# Substitutions in a minibinder for a Thermoprotei CopG family protein

The target is a CopG family ribbon-helix-helix protein from Thermoprotei.

Target sequence, possibly a single domain: MGKKRFGIAIPTELVNELDTLVKDLNMNRSRLVEQAIKEFLCEFKHYLKPHECTGVMLIFDTASSRSSDIIDEFRDIILAYTHHHIEDRCIEIIVLKGSSETIAKLHKKLLGNNCRCRFIPFHLIGHDI

Starting binder sequence: MPVRIIYSNEELSLREANRIAREASKRGEVPLILREGDDLLFIIIKPLPGGRYEYYIQRLRRRRR

Modelled complex:
């Protein structure tokens, strides 16, 4: 099985956290990074084939008015949108229904704006039919 | 006593609604945006003593096409 090498620049504190986890889990760094990449790509694989999609976008700790402007561009796919503030953290929850391509575009724009967010399609959260 | 509903004729942008929603959630109120047809409604649910609720309802300003 072929492997490719590439270099990346990652903040020192993040690498320190990674190395701590490598030690605690008795893994090697490359294997852990490979698994992290696999998990991230798996979240987006369902967007590769166009389909109608319903799911939940979770947004953590955003304080930027830019994220609101981004979300407003996609107003037509919003079914519900709420905010929860628990202690000193805020979570935004957006129920979306639209084309997988449109949802992926929203997701990518939020990630590009330094928003910590995840999209969970309903078929992954155990909804029947 | 029944539910109190306060309806505003003024419309909000999503940016304005999100700013208000964040502050409302910090106060223990529940902000909510719901789709109603082609419109989005901005709702704040305020719990009151005695297990009662007060609702503030506004529409979001439509985006230009």
């Amino acid at each position: 099985m072929g492997k490719k090498r590439f270099g990346i620049a990652i903040p020192t504190e993040l690498v320190n956290e990674l190395d701590t986890l490598v030690k605690d889990l008795n893994m090697n760094r490359s294997r852990l990074v490979e698994q992290a990449i696999k998990e991230f790509l798996c979240e987006f694989k369902h967007y590769l084939k166009p389909h109608e999609c319903t799911g939940v976008m979770l947004i953590f700790d955003t304080a930027s008015s830019r994220s609101s402007d981004i979300i407003d561009e996609f107003r037509d796919i919003i079914l519900a949108y709420t905010h929860h503030h628990i202690e000193d953290r805020c979570i935004e929850i957006i129920v979306l229904k639209g084309s997988s391509e449109t949802i992926a575009k929203l997701h990518k724009k939020l990630l590009g704006n330094n928003c910590r967010c995840r999209f969970i399609p309903f078929h992954l959260i155990g909804h029947d039919i | 006593m029944p539910v109190r509903i306060i309806y505003s004729n003024e419309e909000l942008s999503l940016r304005e609604a999100n700013r208000i929603a964040r502050e409302a959630s910090k106060r223990g109120e529940v902000p909510l945006i719901l789709r109603e047809g082609d419109d989005l409604l901005f709702i704040i649910i305020k719990p009151l003593p005695g297990g009662r609720y007060e609702y503030y309802i506004q529409r979001l300003r439509r985006r230009r096409r």

Every structure and binding effect described here is predicted by computation rather than measured.

## Trial 1: leucine 14 to isoleucine, arginine 35 to alanine, arginine 63 to lysine

In the starting binder, the initial lead, helical Leu14 packs against target Ile71, Asp72 and Tyr81. Arg35, on the binder's second strand, hydrogen-bonds to the backbone of target Arg75 and Ile78 and pairs with Leu79. Binder loop residue Arg63 bonds to the backbone of target Asp72 and touches Glu73 and Arg75.

This variant shows a large loss of predicted affinity. No reliable complex emerges. Alanine cannot make arginine's side-chain hydrogen bonds, a plausible cause, although the other substitutions may contribute.

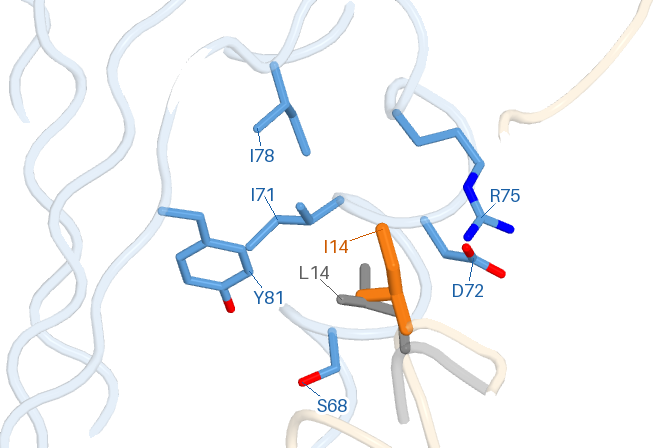
Leucine 14 to isoleucine near target Ile71, Asp72 and Tyr81, with the old side chain gray, the new one orange and target residues blue. In every panel, a dashed line is a polar contact in that particular model; the description keeps to bonds found in a majority of the models.

## Trial 2: proline 31 to tyrosine, arginine 35 to methionine, arginine 63 to tryptophan

Binder Pro31, on the second strand, rests on target His83 and hydrogen-bonds through its backbone to Thr82. Both arginines bond to the target backbone.

Under these substitutions, predicted binding is far worse. The binder's position becomes uncertain. Methionine approaches arginine's length but lacks its hydrogen-bond donors, and the aromatic rings may be hard to accommodate.

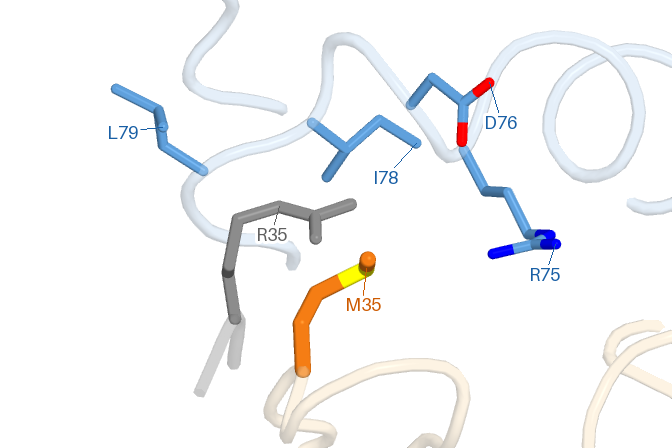
Arginine 35 to methionine, with target Arg75, Asp76, Ile78 and Leu79.

## Trial 3: leucine 14 to arginine, arginine 15 to histidine

Binder Leu14 lies against target Ile71, Asp72 and Tyr81. Its helical neighbor Arg15 touches target Ser65 and forms a salt bridge with Asp69.

The pair is predicted to be strongly affinity-reducing. No dependable binding geometry is found. Position 14 may need a compact nonpolar group, while histidine, short and mostly neutral, probably cannot sustain the salt bridge.

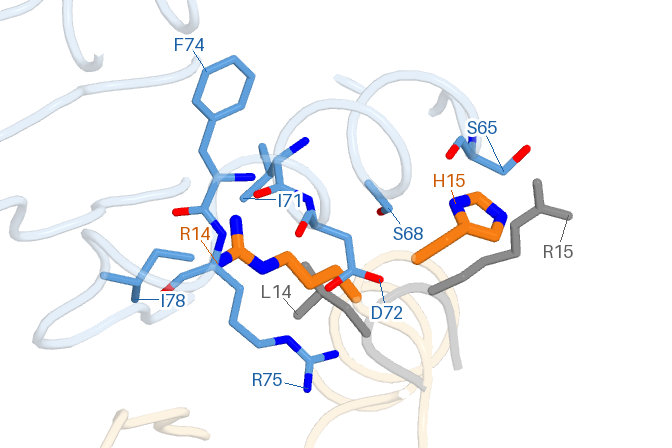
Leucine 14 to arginine and arginine 15 to histidine, overlaid on the lead's pose near target Ser65, Ile71 and Asp72.

## Trial 4: arginine 62 to methionine, arginine 63 to isoleucine

Both positions lie in the binder's C-terminal loop. Arg62 only grazes target Arg75, whereas Arg63 bonds to the backbone of target Asp72 and lies against Glu73.

With this modification, predicted affinity falls sharply. The complex cannot be modelled with confidence. Removing hydrogen-bond donors and positive charge beside an acidic patch is a likely cause.

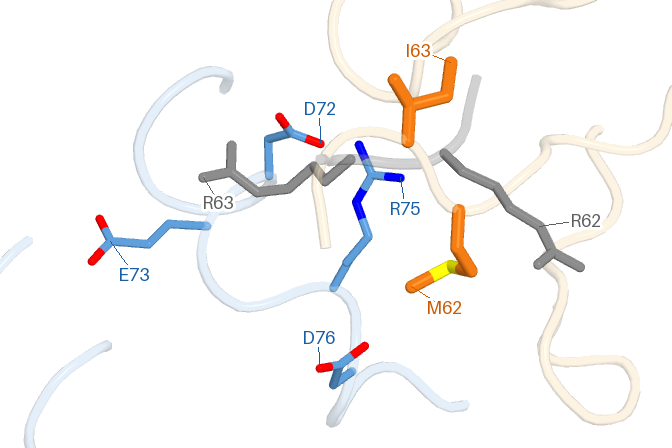
Arginine 62 to methionine and arginine 63 to isoleucine, with target Asp72, Glu73, Arg75 and Asp76.

## Trial 5: arginine 15 to lysine, arginine 22 to glutamine, arginine 35 to histidine

Binder Arg22, in the helix, forms a salt bridge with target Glu92, bonds to the Thr62 backbone and touches Ala63 and Cys90. Binder Arg15 pairs with target Asp69, and binder Arg35 grips the target backbone.

The result is a large predicted loss. No clear placement survives. Lysine preserves the charge at 15, but glutamine cannot form a salt bridge and histidine lacks arginine's reach; their effects are not separable.

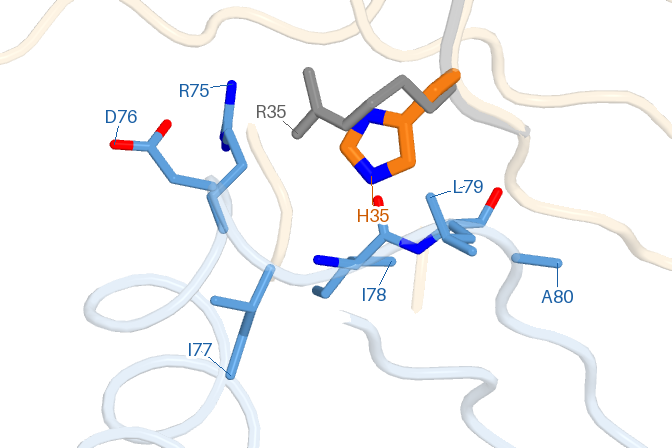
Arginine 35 to histidine, overlaid on the lead's pose beside target Arg75, Ile78 and Leu79.

## Trial 6: serine 25 to tyrosine, arginine 35 to glutamine

Binder Ser25, late in the helix, sits against target His84, while binder Arg35 bonds to the backbone of target Arg75 and Ile78.

Under this pair, modelled binding is much worse. The docking is unresolved. Tyrosine may crowd the serine's site, and glutamine, though a hydrogen-bond donor, may be too short to replace arginine.

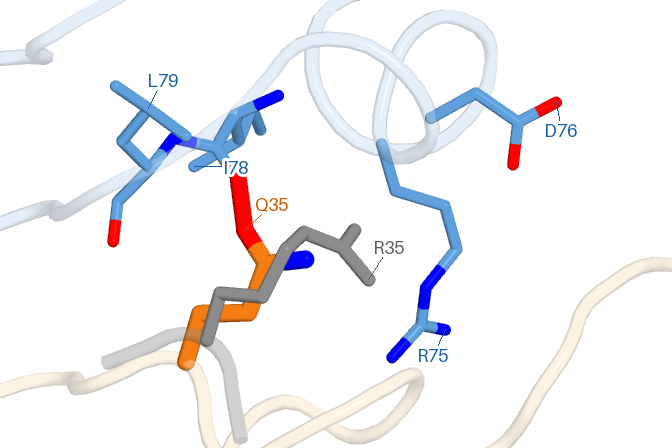
Arginine 35 to glutamine, with target Arg75, Asp76, Ile78 and Leu79.

## Trial 7: leucine 41 to valine, arginine 61 to lysine

Leu41, on the binder's third strand, has no persistent target contact. Binder loop residue Arg61 hydrogen-bonds through its own backbone to target Arg75.

The variant is predicted to be roughly affinity-neutral, and the starting design remains the current lead. Val41 makes no lasting contact either, and Lys61 keeps the bond. The swap is probably tolerated because it preserves both backbone and charge.

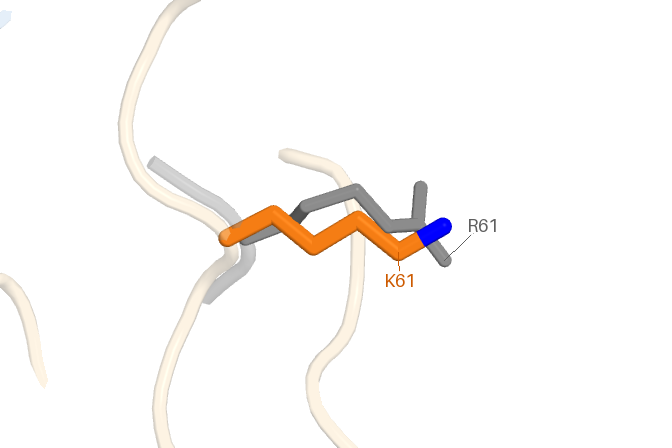
Arginine 61 to lysine, with no target residue close enough to draw.

## Trial 8: asparagine 18 to leucine, glutamate 36 to lysine

Binder Asn18, in mid-helix, hydrogen-bonds to target Ser68 and Tyr81 and packs against Tyr81 and His83. Glu36, on the binder's second strand, has no regular partner in the target.

With these substitutions, predicted affinity rises, and both enter the current lead. Leu18 trades the hydrogen bonds for packing against target Ser68, Ile71 and Tyr81, suggesting that this partly nonpolar patch suits a hydrophobic residue. Lys36 makes no stable contact, but its charge could also help.

Neighboring contacts rearrange. Binder Leu14 leaves target Ile71 and Tyr81 and gains Arg75, binder Arg15 loses target Ser65, and binder Arg22 now meets target His83 and the Ser64 backbone.

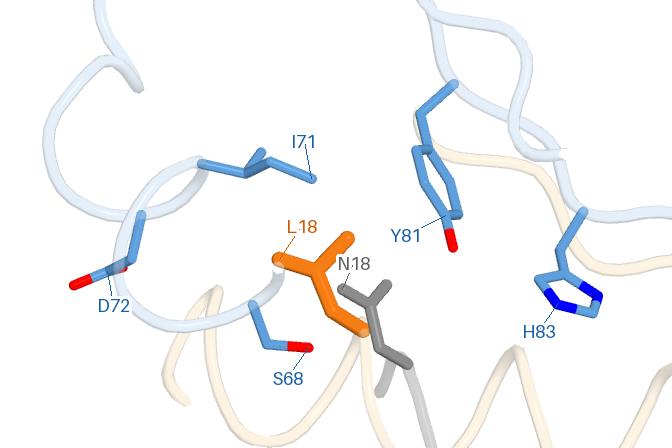
Asparagine 18 to leucine, with target Ser68, Ile71, Tyr81 and His83.

## Trial 9: serine 25 to tyrosine, arginine 35 to glutamate, leucine 60 to glutamate

In the current lead, Ser25 bonds to the backbone of target His83 and His85. Binder Arg35 keeps its backbone partners despite lying near the like charge of target Arg75, which binder loop residue Leu60 only brushes.

This variant gives a steep loss of predicted affinity. No trustworthy complex results. Glutamate at 35 might attract target Arg75, but it cannot donate bonds to backbone carbonyls and could repel Asp76. Tyr25 may again be too large.

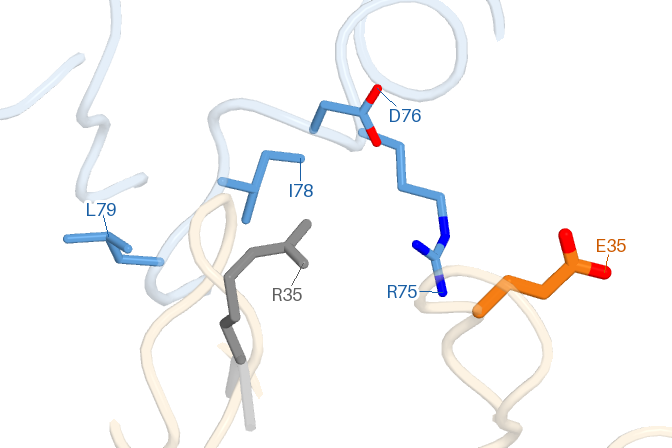
Arginine 35 to glutamate, overlaid on the lead's pose with target Arg75, Asp76, Ile78 and Leu79.

## Trial 10: leucine 14 to lysine, arginine 22 to histidine

Binder Leu14 now packs against target Asp72 and Arg75. Binder Arg22 touches target His83 and bonds to the Ser64 backbone.

Under these changes, predicted binding is far worse. The binder has no well-defined position. Lysine brings positive charge near target Arg75 in place of nonpolar packing, and histidine may not reach the Ser64 backbone.

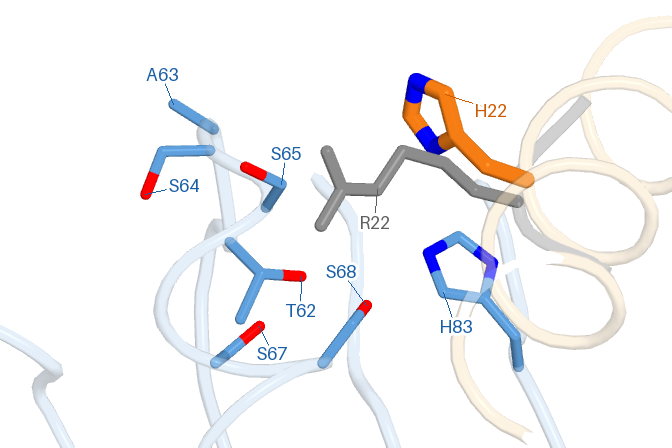
Arginine 22 to histidine, overlaid on the lead's pose near target Ser64 and His83.

## Trial 11: arginine 22 to aspartate, leucine 32 to isoleucine, glutamine 58 to threonine

Binder Arg22 contacts target Ser64 and His83. Leu32, on the binder's second strand, skims target Tyr81 and Thr82, while Gln58, on its fourth, has no consistent contact.

The combination is predicted to be affinity-enhancing and becomes the current lead. Asp22 hydrogen-bonds to target His83 and His85, and a short carboxylate plausibly suits these histidines. Ile32 and Thr58 remain peripheral, although their β-branched side chains may favor the strands, so aspartate cannot take sole credit. Binder Arg61 regains its bond to target Arg75, and binder Arg35 loses contact with target Asp76.

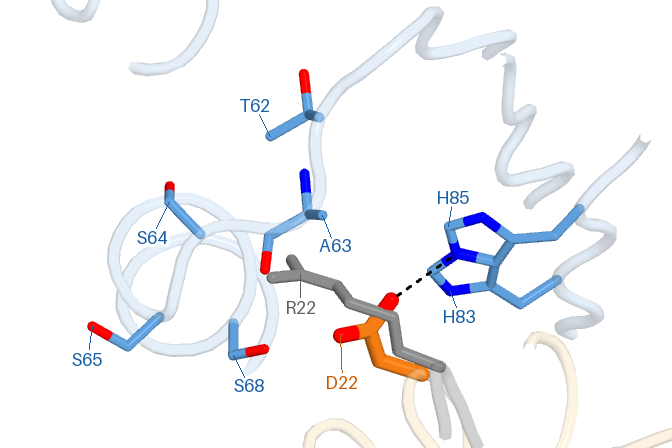
Arginine 22 to aspartate, with target Ser64, His83 and His85.

## Trial 12: alanine 21 to valine, aspartate 22 to phenylalanine, proline 31 to phenylalanine

Binder Ala21, in the helix, lightly touches target Tyr81. Binder Asp22 bonds to target His83 and His85, and binder Pro31 rests on that same His83.

With these substitutions, computed affinity falls steeply. The bound arrangement is uncertain. Phenylalanine cannot reproduce aspartate's hydrogen bonds, and the added bulk at all three positions may crowd target His83.

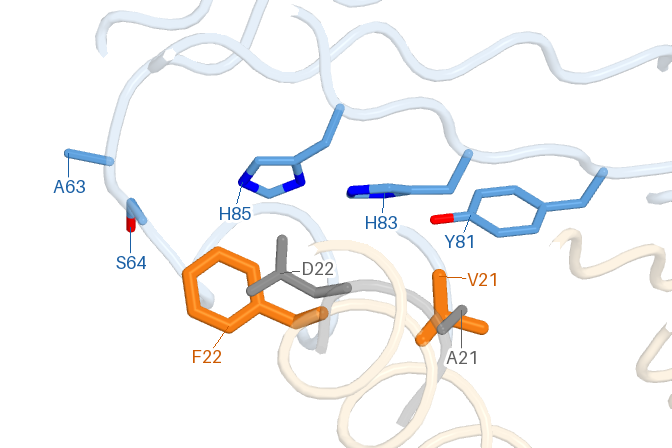
Aspartate 22 to phenylalanine and alanine 21 to valine, with target Tyr81, His83 and His85.

## Trial 13: leucine 18 to phenylalanine, proline 31 to leucine

Binder Leu18 fits against target Ser68, Ile71 and Tyr81, while binder Pro31 contacts target Thr82 and His83.

The variant shows a large predicted loss. No credible docking is obtained. Both replacements are nonpolar, so shape is the likelier issue: phenylalanine may overfill the site at 18, and leucine lacks proline's compact, rigid ring.

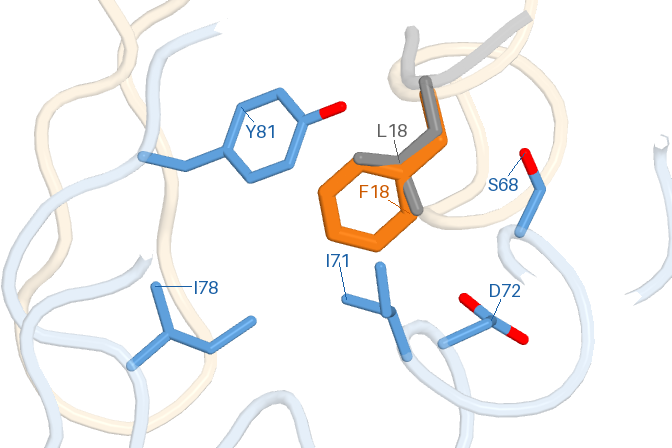
Leucine 18 to phenylalanine, overlaid on the lead's pose with target Ser68, Ile71 and Tyr81.

## Trial 14: leucine 14 to tyrosine, isoleucine 33 to valine, arginine 65 to glutamine

Binder Leu14 touches target Asp72 and Arg75. Ile33, on the binder's second strand, pairs backbone to backbone with target Tyr81 and packs against it. The binder's terminal Arg65 has no lasting contact.

Under this set, predicted binding is much worse. The interface is no longer reliably defined. Tyrosine may be too bulky at 14, and valine could keep the strand pairing while offering less packing surface.

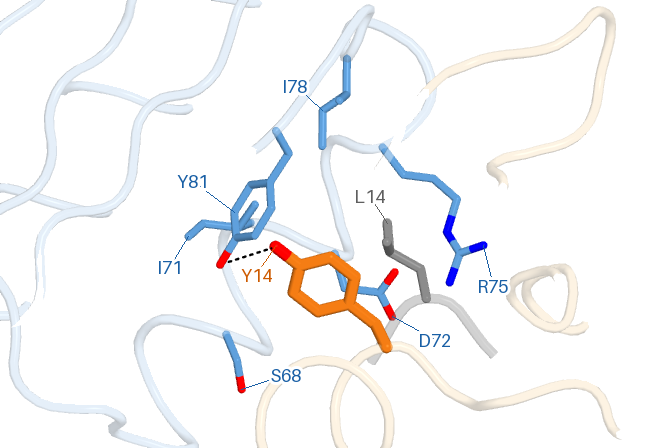
Leucine 14 to tyrosine, with target Ile71, Asp72, Arg75 and Tyr81.

## Trial 15: leucine 41 to valine, tyrosine 55 to isoleucine

Leu41 and Tyr55 lie on the binder's third and fourth strands, and neither contacts the target consistently.

The pair is predicted to be affinity-enhancing and joins the current lead. Neither new residue engages the target, although binder Arg15 gains packing against target Asp69. The contacts do little to explain the gain; β-branched residues may stabilize the sheet. Val41 also appeared in the neutral trial 7, but the differing backgrounds prevent crediting Ile55 alone.

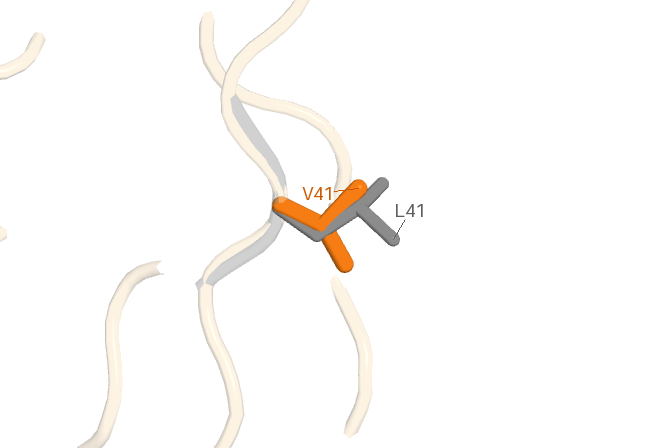
Leucine 41 to valine, with no target residue near enough to show.

## Trial 16: alanine 21 to tyrosine, arginine 35 to glutamate, arginine 61 to glutamate

Binder Ala21 grazes target Tyr81 and His83. Binder Arg35 bonds to the backbone of target Arg75 and Ile78 and packs against Asp76 and Leu79. The backbone of binder Arg61 bonds to target Arg75.

With this modification, predicted affinity falls sharply. No convincing complex forms in the model. Glu35 again removes hydrogen-bond donors, the charge reversals may disfavor the acidic surface nearby, and Tyr21 may not fit.

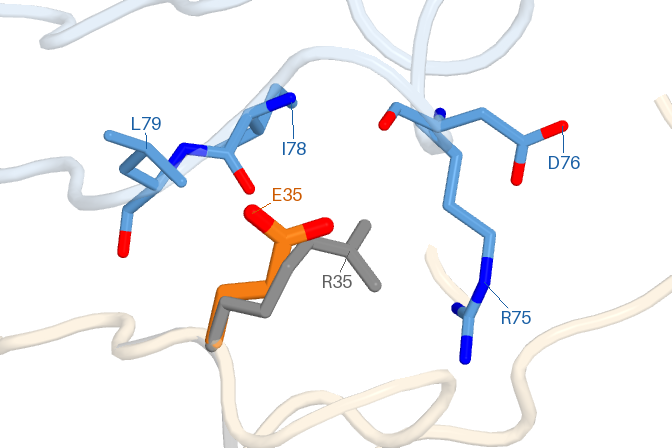
Arginine 35 to glutamate, overlaid on the lead's pose beside target Arg75, Asp76, Ile78 and Leu79.

## The final design and what the target favors

The best design is the lead from trial 15, carrying Leu18, Asp22, Ile32, Lys36, Val41, Ile55 and Thr58. It is predicted to bind far better than the start, with a confidently modelled interface.

Final binder sequence: MPVRIIYSNEELSLREALRIADEASKRGEVPIILRKGDDLVFIIIKPLPGGRYEIYITRLRRRRR

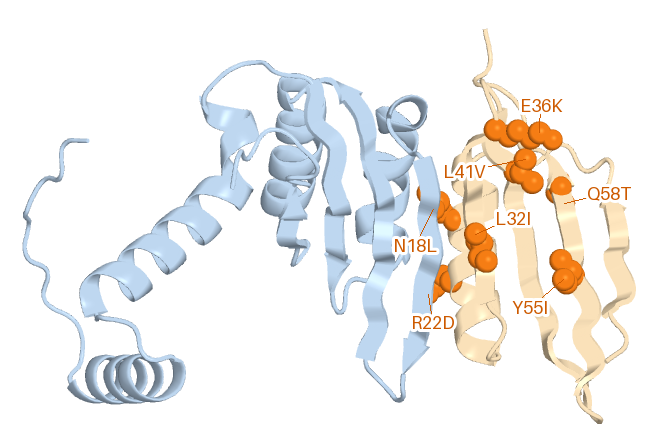
The whole final complex, with the target pale blue, the binder pale orange and side chains that differ from the start as orange spheres.

The predictions favor a binder strand paired with the target's strand, using Pro31 against target Thr82 and His83, Ile33 against Tyr81, and Arg35 against Leu79. Position 35 appears to need a long hydrogen-bond donor that reaches the backbone of target Arg75 and Ile78. Binder Arg63 adds a bond to the backbone of target Asp72, while position 61 works through its own backbone and tolerates lysine.

Along the binder's helix, the predictions favor leucine at 14 against target Asp72 and Arg75, and leucine at 18 against Ile71 and Tyr81. They also favor arginine at 15 for salt bridges to target Asp69 and Asp72, aspartate at 22 beside the target histidines, and small residues at 21 and 25. Away from the interface, β-branched strand residues may help.

Changes to avoid are replacing binder Leu14, Pro31, Arg35 or Arg63, and placing aromatic rings at 18, 21, 22 or 25. Each accompanies large predicted losses, though always alongside other substitutions, so the individual preferences remain inferences.